# A nanobody against an HPF/RaiA family protein

The starting design is a 118-residue nanobody that lays its CDR3 loop along the first strand of its target, an HPF/RaiA family ribosome-associated protein from Betaproteobacteria. All structures and binding effects here are computed, and confirming them would take experiments.

Target sequence: MQILVRTHHPEAAQLRETVERRVRFAFRRLNALVPRADIKLDDINGPRGGADKRCQIALHTDGAGPVVVSSVARNWRCALDEALASAARHLLRAWRRQATPRRQRRRDRMAGAEHSGGTEQPT

Starting nanobody: EVQLVESGGGLVQPGGSLRLSCTASGMIFRILEMGWYRQAPGNQRELAATITGGGRTTYADSVKGRFTISRDKNTVYLQMNSLKPEDTAVYYCHLDTQSRDGEYLFYWGQGTQVTVSS

A model of the two together, with the target as the first chain:
């Protein structure tokens, strides 16, 4: 799995190795599904402090589409932990969408409200 | 998009030599540091050698005196002499950059296998 960490903040840059280790561990069983993860660390209030450290995670998946989440916390480590948990949940949901049940596909066509039956052609 | 292309890995006998190279392609405003990390099976990825944009080098104690890092523009080299079985690992190229607007971006190569075995 490829990992890109990016930040404007020198203090967040010092956390790069910790971020990379945590991301590799969190997705260690899913390397084939997630060839790349992009991690952005920023501070939405600047030097004023508070619960304003943001971690954005963008997972580039093999076939499930992109997963993009972000979390805000008092420090980047907490923001990272929350964002990793959110990314894992969204990845699982994206994966389950690919495995559409046969009965749901029949309902979608008959009802015309879901993915293929109720939606116009792609633009 | 910046990409790192590694080469020079392979199988070598103890006491042998290998030279790794890694080229960074794409738009790069400023190189802060390039280097090599390595990961043996079951271990964490760890530093082998780095070189800054200004040419200052750092080596892990386990490779000091045997490995030499050098850089020419966007290409970093690792000359590995007197190789030991303990040097067996995947070697990853690493690139620390800063964009024109001050953003730090940290890139990794795909890795190249080095195997030191009789």
């Amino acid at each position: 799995m490829q990992i890109l960490v990016r930040t404007h903040h020198p203090e967040a840059a010092q956390l790069r190795e910790t971020v990379e280790r945590r991301v590799r561990f969190a997705f260690r069983r899913l390397n084939a599904l997630v060839p790349r993860a992009d991690i952005k660390l920023d501070d939405i209030n600047g030097p004023r402090g508070g619960a304003d450290k943001r971690c954005q995670i963008a997972l580039h998946t093999d076939g499930a589409g992109p997963v993009v989440v972000s979390s805000v916390a008092r420090n980047w480590r907490c923001a990272l932990d929350e964002a990793l948990a959110s990314a894992a949940r969204h990845l699982l949901r994206a994966w389950r969408r690919q495995a559409t049940p046969r009965r749901q596909r029949r309902r979608d066509r008959m009802a015309g409200a879901e993915h293929s039956g109720g939606t116009e052609q792609p633009t | 998009e910046v990409q790192l292309v590694e080469s020079g890995g392979g199988l070598v006998q103890p006491g042998g030599s290998l030279r790794l190279s890694c080229t960074a392609s794409g738009m790069i405003f400023r190189i802060l540091e390039m280097g090599w990390y390595r990961q043996a099976p079951g271990n964490q990825r760890e530093l082998a050698a780095t070189i800054t944009g200004g040419g200052r080098t750092t080596y892990a104690d386990s490779v000091k005196g045997r490995f030499t890092i050098s850089r020419d523009k966007n290409t970093v080299y690792l000359q590995m002499n007197s190789l030991k079985p303990e040097d067996t690992a995947v070697y990853y190229c690493h690139l620390d950059t800063q964009s024109r607007d001050g953003e730090y971006l940290f890139y990794w190569g795909q890795g190249t296998q080095v195997t030191v075995s009789s």

Numbering is sequential along each chain and follows no antibody scheme.

The nanobody's Tyr104 and Phe106 form backbone hydrogen bonds with target Thr7 and Val5, respectively, while their side chains reach a neighbouring helix. Binder Glu103 makes a salt bridge with target Arg6, and binder Asp96 makes one with target Arg16. The framework also takes part, with Trp108 resting against target Glu20.

## Where CDR3 pairs with the target backbone

What happens when Y104V puts a small, branched side chain in place of the binder's tyrosine?

Result: The variant ranks far worse than the start. Tyr104 lies against target Thr7, His8, Pro10 and Ala13, where the strand turns toward the helix. With valine, no reliable binding arrangement emerges, perhaps because it is too short to span that corner.

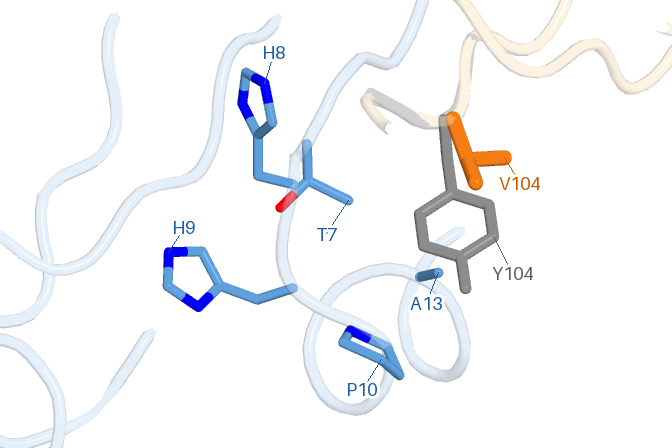
Y104V overlaid on the earlier pose, with the old side chain gray, the new one orange, and target Thr7, His8, Pro10 and Ala13 blue. Only one of the repeated predictions is pictured each time, with dashes for its possible hydrogen bonds; some don't hold up in repeat predictions, and the text doesn't count them.

How does the binder respond to F106Q, which trades an aromatic ring for a polar amide?

Result: This mutation is predicted to impair binding. Phe106 sits among target Val5, Ala13 and Arg16. The variant docks differently, with Gln106 hydrogen-bonding to target Ser71, Ser86 and the backbone of Glu82. An amide probably suits the original, largely nonpolar site poorly.

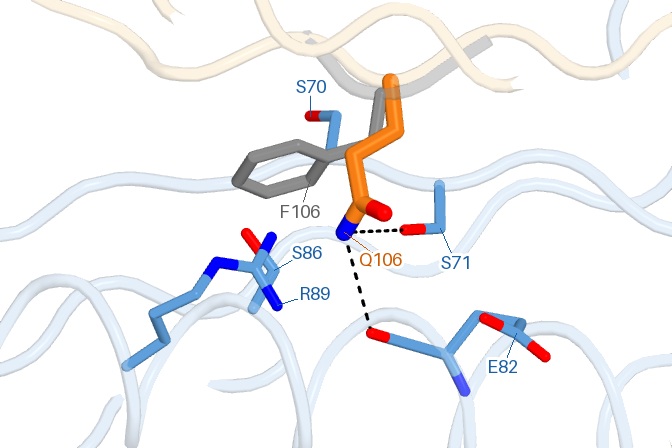
F106Q near target Ser71, Glu82 and Ser86, with the earlier binder overlaid on the variant's pose.

What if Y104G removes the tyrosine side chain altogether?

Result: The variant is far inferior by the score, so the start remains the running best. Glycine could in principle keep the backbone bond to target Thr7, yet the binder cannot be placed with confidence. Lost packing and a more flexible loop may both contribute.

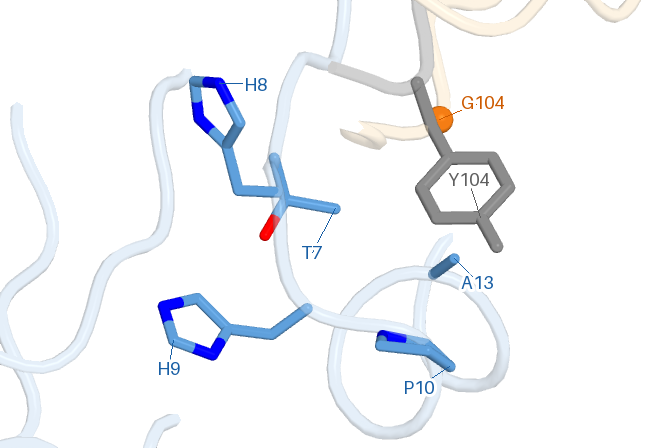
Y104G overlaid on the earlier pose, beside target Thr7, His8, Pro10 and Ala13.

How does F106I, with a branched hydrocarbon replacing the ring, compare?

Result: The modelled interface improves, and F106I is carried forward in the running best. Ile106 keeps phenylalanine's backbone bond and its packing with target Val5, Ala13 and Arg16. Elsewhere, the backbones of binder Val2 and Leu4 gain hydrogen bonds to target Arg36 and Gln2, and binder Tyr37 settles against target Glu17. Binder Trp108 and Gly109 lose their hydrogen bonds to target Glu20 and Gln2. The smaller side chain may let the framework sit more favorably.

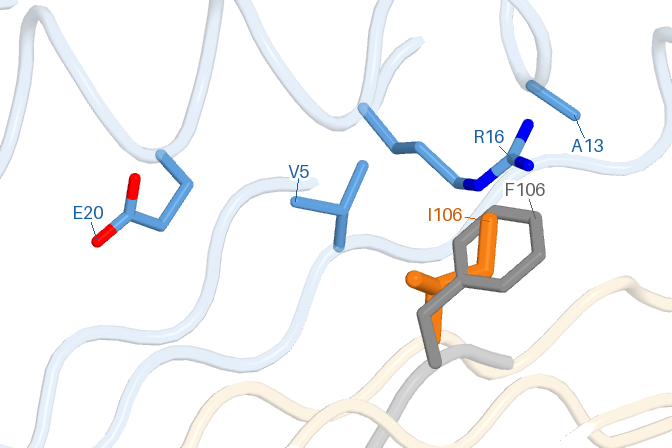
F106I among target Val5, Ala13, Arg16 and Glu20.

Next door, what does L105I do by moving a branch closer to the binder's backbone?

Result: It is predicted to impair binding severely. Leu105 only grazes target Leu4, Val5 and Arg6, so its contacts do not explain why the variant has no dependable pose. The shifted branch might disturb the shape of CDR3.

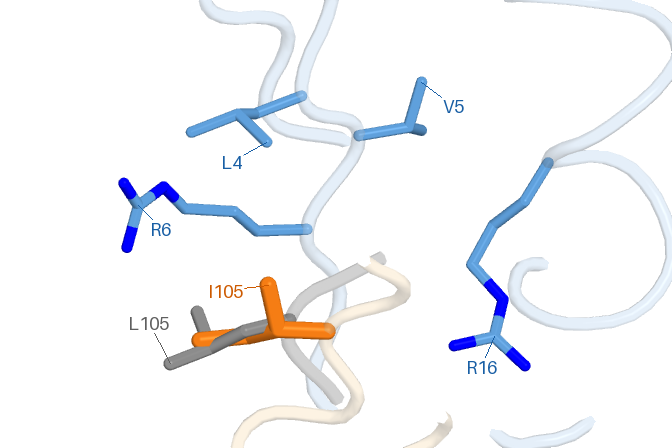
L105I with target Leu4, Val5, Arg6 and Arg16.

With Ile106 in place, how does Y104G fare?

Result: It ranks far below the running best. Here the tyrosine covers target Thr7 through Pro10 as well as Ala13, and without it the docking is again uncertain.

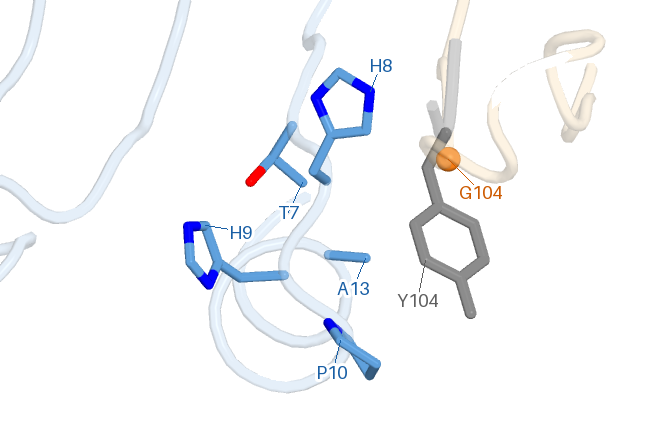
Y104G superposed on the earlier pose, near target Thr7 through Pro10 and Ala13.

What about Y104F, which keeps the ring and drops the hydroxyl?

Result: This variant is predicted to bind much more weakly, and its placement is unresolved. Tyrosine's contacts offer no clear reason, since its hydrogen bond to target Thr7 uses the backbone. An aromatic ring alone appears to be insufficient.

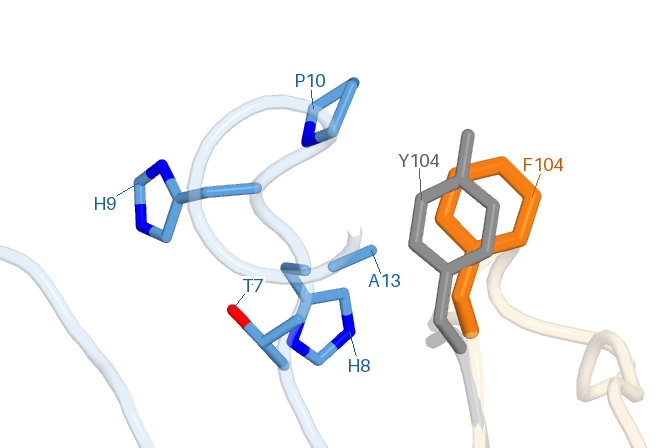
Y104F overlaid on the earlier pose, beside target Thr7, His8, Pro10 and Ala13.

## Around the target's Arg16 and Arg6

What follows when D96A reduces the binder's aspartate to a methyl group?

Result: The ranking is far worse. Asp96 rests against target Arg16 and pairs with its positive charge. Alanine cannot form that salt bridge, which may be why no convincing complex is found.

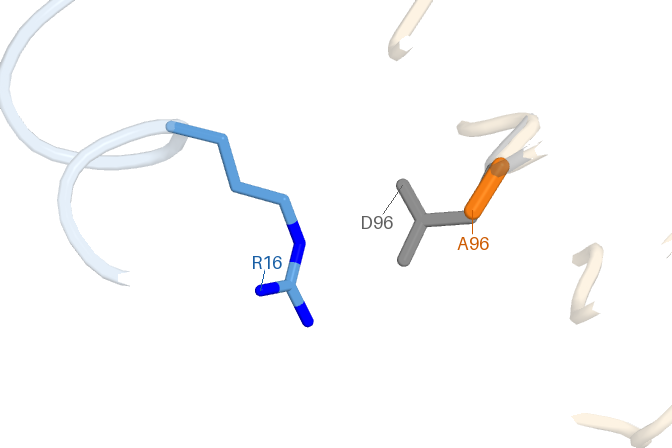
D96A superposed on the earlier pose, next to target Arg16.

How does E103H, an imidazole in place of a carboxylate, affect the design?

Result: Binding is predicted to be much weaker. Glu103 lies along target Arg6, Thr7 and His8 and forms a salt bridge with the arginine. The variant has no trustworthy pose, plausibly because the mostly neutral histidine reproduces neither glutamate's charge nor its shape.

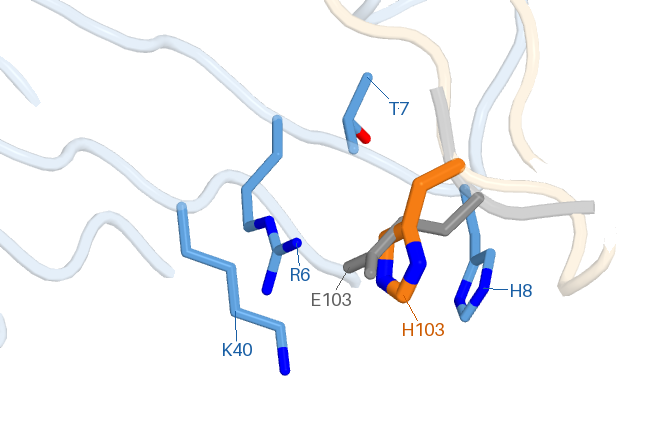
E103H with target Arg6, Thr7, His8 and Lys40.

What comes of I106L, a swap between isomers?

Result: The variant ranks about the same, and the running best keeps Ile106. Leucine retains the backbone bond to target Val5 and the contact with Arg16, but gives up packing with Val5 and Ala13. Binder Leu105 gains contact with target Leu4, while binder Asp96 loses packing with target Arg16, and binder Trp108 with target Ile3 and Arg16. The site seems to accept either aliphatic shape.

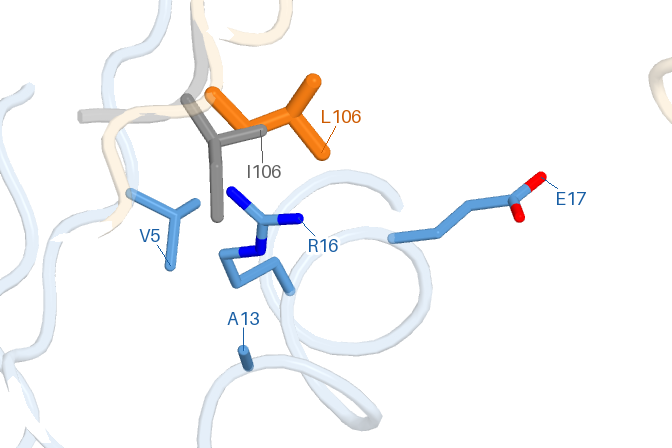
I106L among target Val5, Ala13, Arg16 and Glu17.

What if D96W presents a large aromatic side chain to the target?

Result: The variant is far inferior by the score. Tryptophan can stack against arginine, but here it replaces the salt bridge to target Arg16 and yields no reliable docking. Since small alanine fares similarly, the missing charge is a likely common cause.

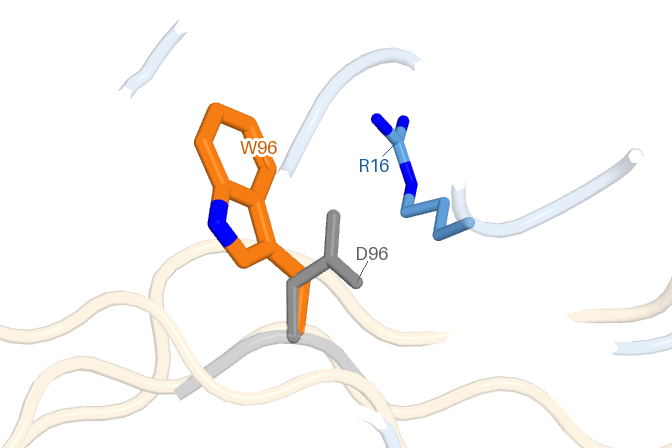
D96W overlaid on the earlier pose, beside target Arg16.

How does the loop take to a rigid proline in E103P?

Result: The mutation is predicted to impair binding greatly, leaving the binder's position uncertain. Proline removes the charge that pairs with target Arg6 and may also distort the adjacent backbone.

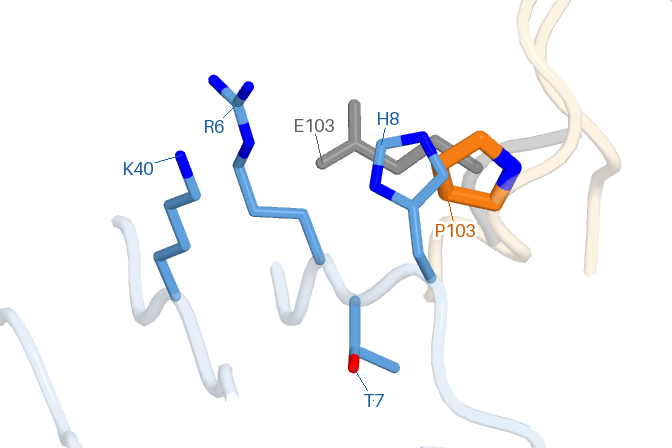
E103P superposed on the earlier pose, near target Arg6, Thr7, His8 and Lys40.

## Along the target's first strand and loop

What does Y107M do by exchanging the binder's ring for a flexible thioether chain?

Result: The variant is predicted to bind more tightly and becomes the running best, carrying F106I and Y107M. Tyr107 touches target Leu4, whereas Met107 reaches target Gln2 as well. Binder Arg45 also ceases to sit near the like-charged target Arg24, although binder Tyr37 and Asp96 lose packing with target Glu17 and Arg16. A closer fit along the strand and reduced repulsion could each help.

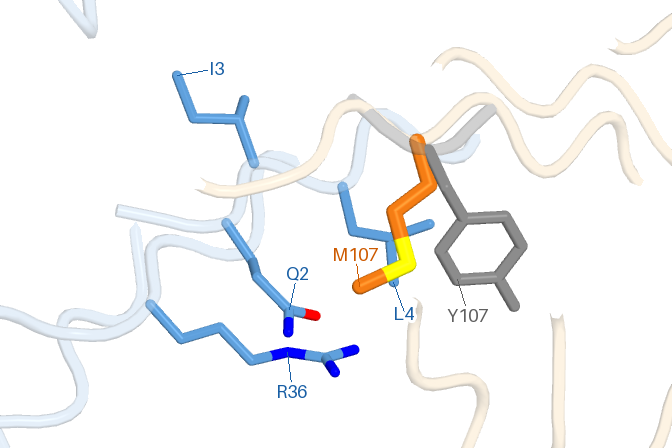
Y107M with target Gln2, Ile3, Leu4 and Arg36.

On this background, what is the effect of the charge reversal E103K?

Result: It ranks far worse. Lysine would put a positive charge where glutamate pairs with target Arg6, and repulsion may account for the lack of a credible pose.

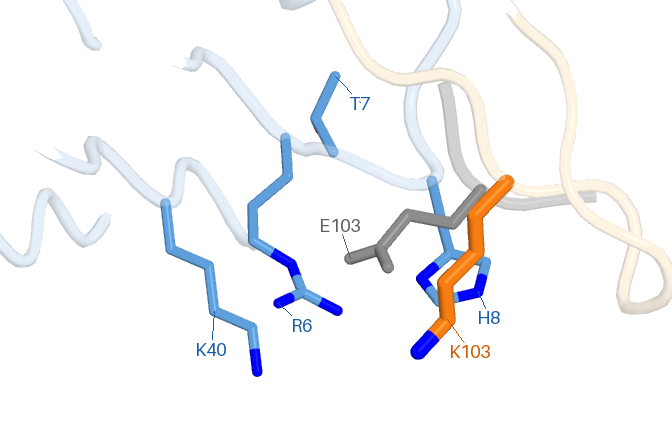
E103K overlaid on the earlier pose, near target Arg6, Thr7, His8 and Lys40.

How does a short, acidic side chain perform in Y104D?

Result: Much weaker binding is predicted, with no well-defined complex. Aspartate probably cannot replace the broad surface that tyrosine offers to target Thr7, His8, Pro10 and Ala13.

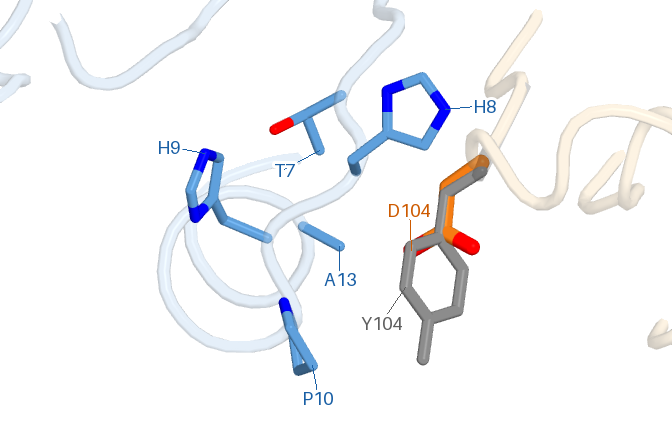
Y104D superposed on the earlier pose, beside target Thr7, His8, Pro10 and Ala13.

What happens when E103D keeps the charge and shortens the side chain by one carbon?

Result: The modelled interface deteriorates sharply. Asp103 still forms the salt bridge with target Arg6, but no longer packs against Thr7 and His8. It gains a hydrogen bond to target His8 as binder Asp101 loses its own, and binder Arg45 is again near target Arg24. This suggests that glutamate's reach matters along with its charge.

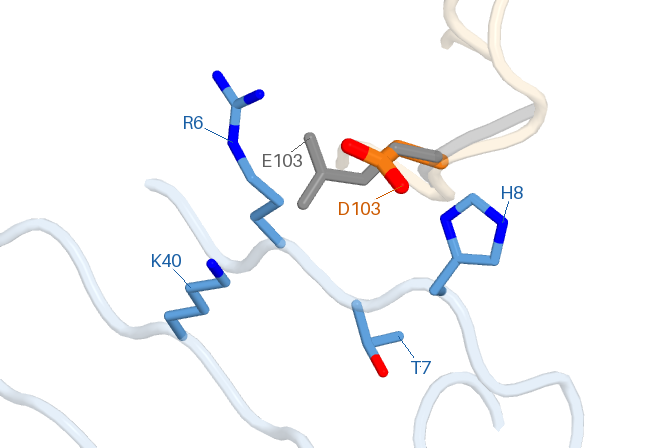
E103D with target Arg6, Thr7, His8 and Lys40.

Where does L105Y, which adds an aromatic ring to the binder, leave the design?

Result: By the score, it is far inferior to the running best. Tyr105 keeps leucine's contact with target Arg6 and adds target Leu4, while binder Met107 loses touch with target Gln2. That modest exchange does not explain so large a drop.

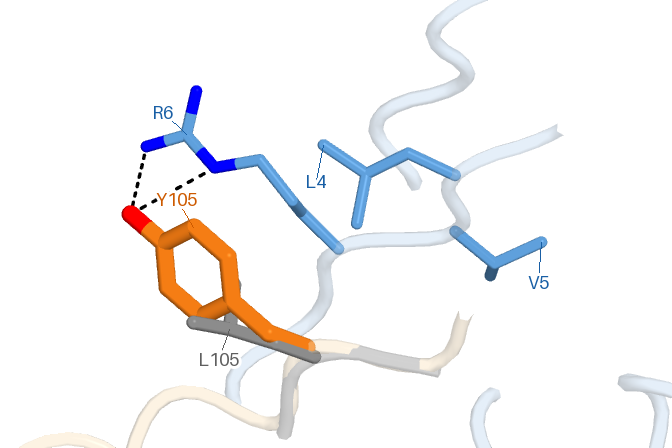
L105Y beside target Leu4, Val5 and Arg6.

What does Y104N, with its small neutral amide, bring?

Result: The variant ranks much worse and cannot be docked with confidence. Asparagine is polar, as tyrosine's hydroxyl is, but presumably covers too little of the target surface between Thr7 and Ala13.

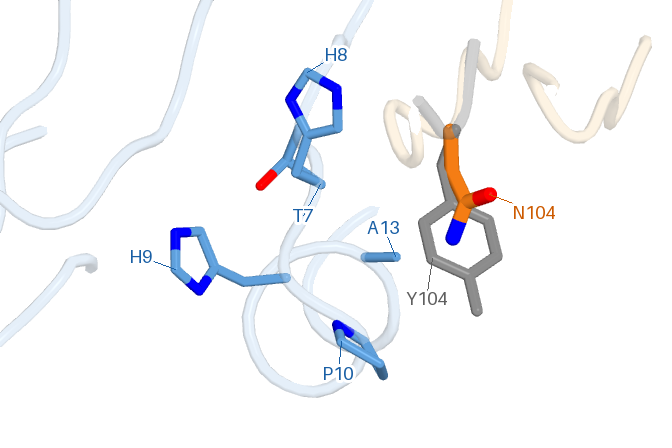
Y104N overlaid on the earlier pose, near target Thr7, His8, Pro10 and Ala13.

## The interface as a whole

The best design overall combines F106I and Y107M. It ranks far better than the start, and its interface is predicted with confidence.

Final nanobody: EVQLVESGGGLVQPGGSLRLSCTASGMIFRILEMGWYRQAPGNQRELAATITGGGRTTYADSVKGRFTISRDKNTVYLQMNSLKPEDTAVYYCHLDTQSRDGEYLIMWGQGTQVTVSS

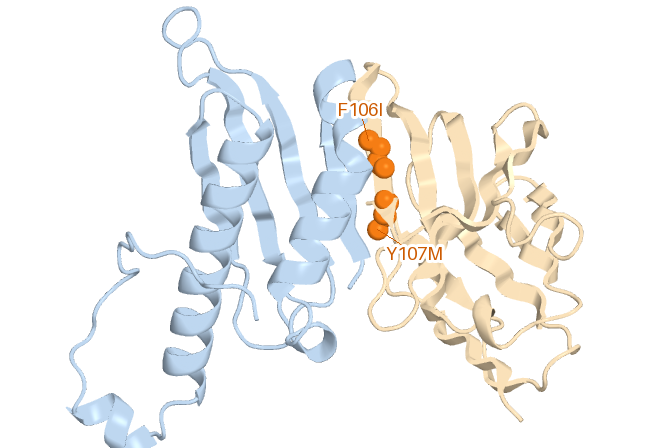
The final complex, with the target pale blue, the binder pale orange, and binder Ile106 and Met107 as orange spheres.

The predictions favor a binder that pairs its backbone with the target's first strand. In the final model, binder Tyr104, Ile106 and Trp108 bond this way to target Thr7, Val5 and Ile3, respectively. Framework Glu1 and Arg45 add salt bridges to target Arg36 and Glu20, though no variant tests their importance.

On the binder, position 106 favors an aliphatic side chain between the target's strand and helix. Isoleucine and leucine rank about equally, phenylalanine ranks below isoleucine, and polar glutamine is lower still. At 107, flexible methionine is preferred to tyrosine beside target Gln2 and Leu4.

The predictions also favor keeping Asp96 opposite target Arg16, the full length of Glu103 opposite target Arg6, Tyr104 across the turn and Leu105 beside it. They argue against removing either acid, reversing the charge at 103 or shrinking the side chain at 104. Chemical similarity offers little protection in this stretch, where even E103D, Y104F and L105I are predicted to impair binding severely.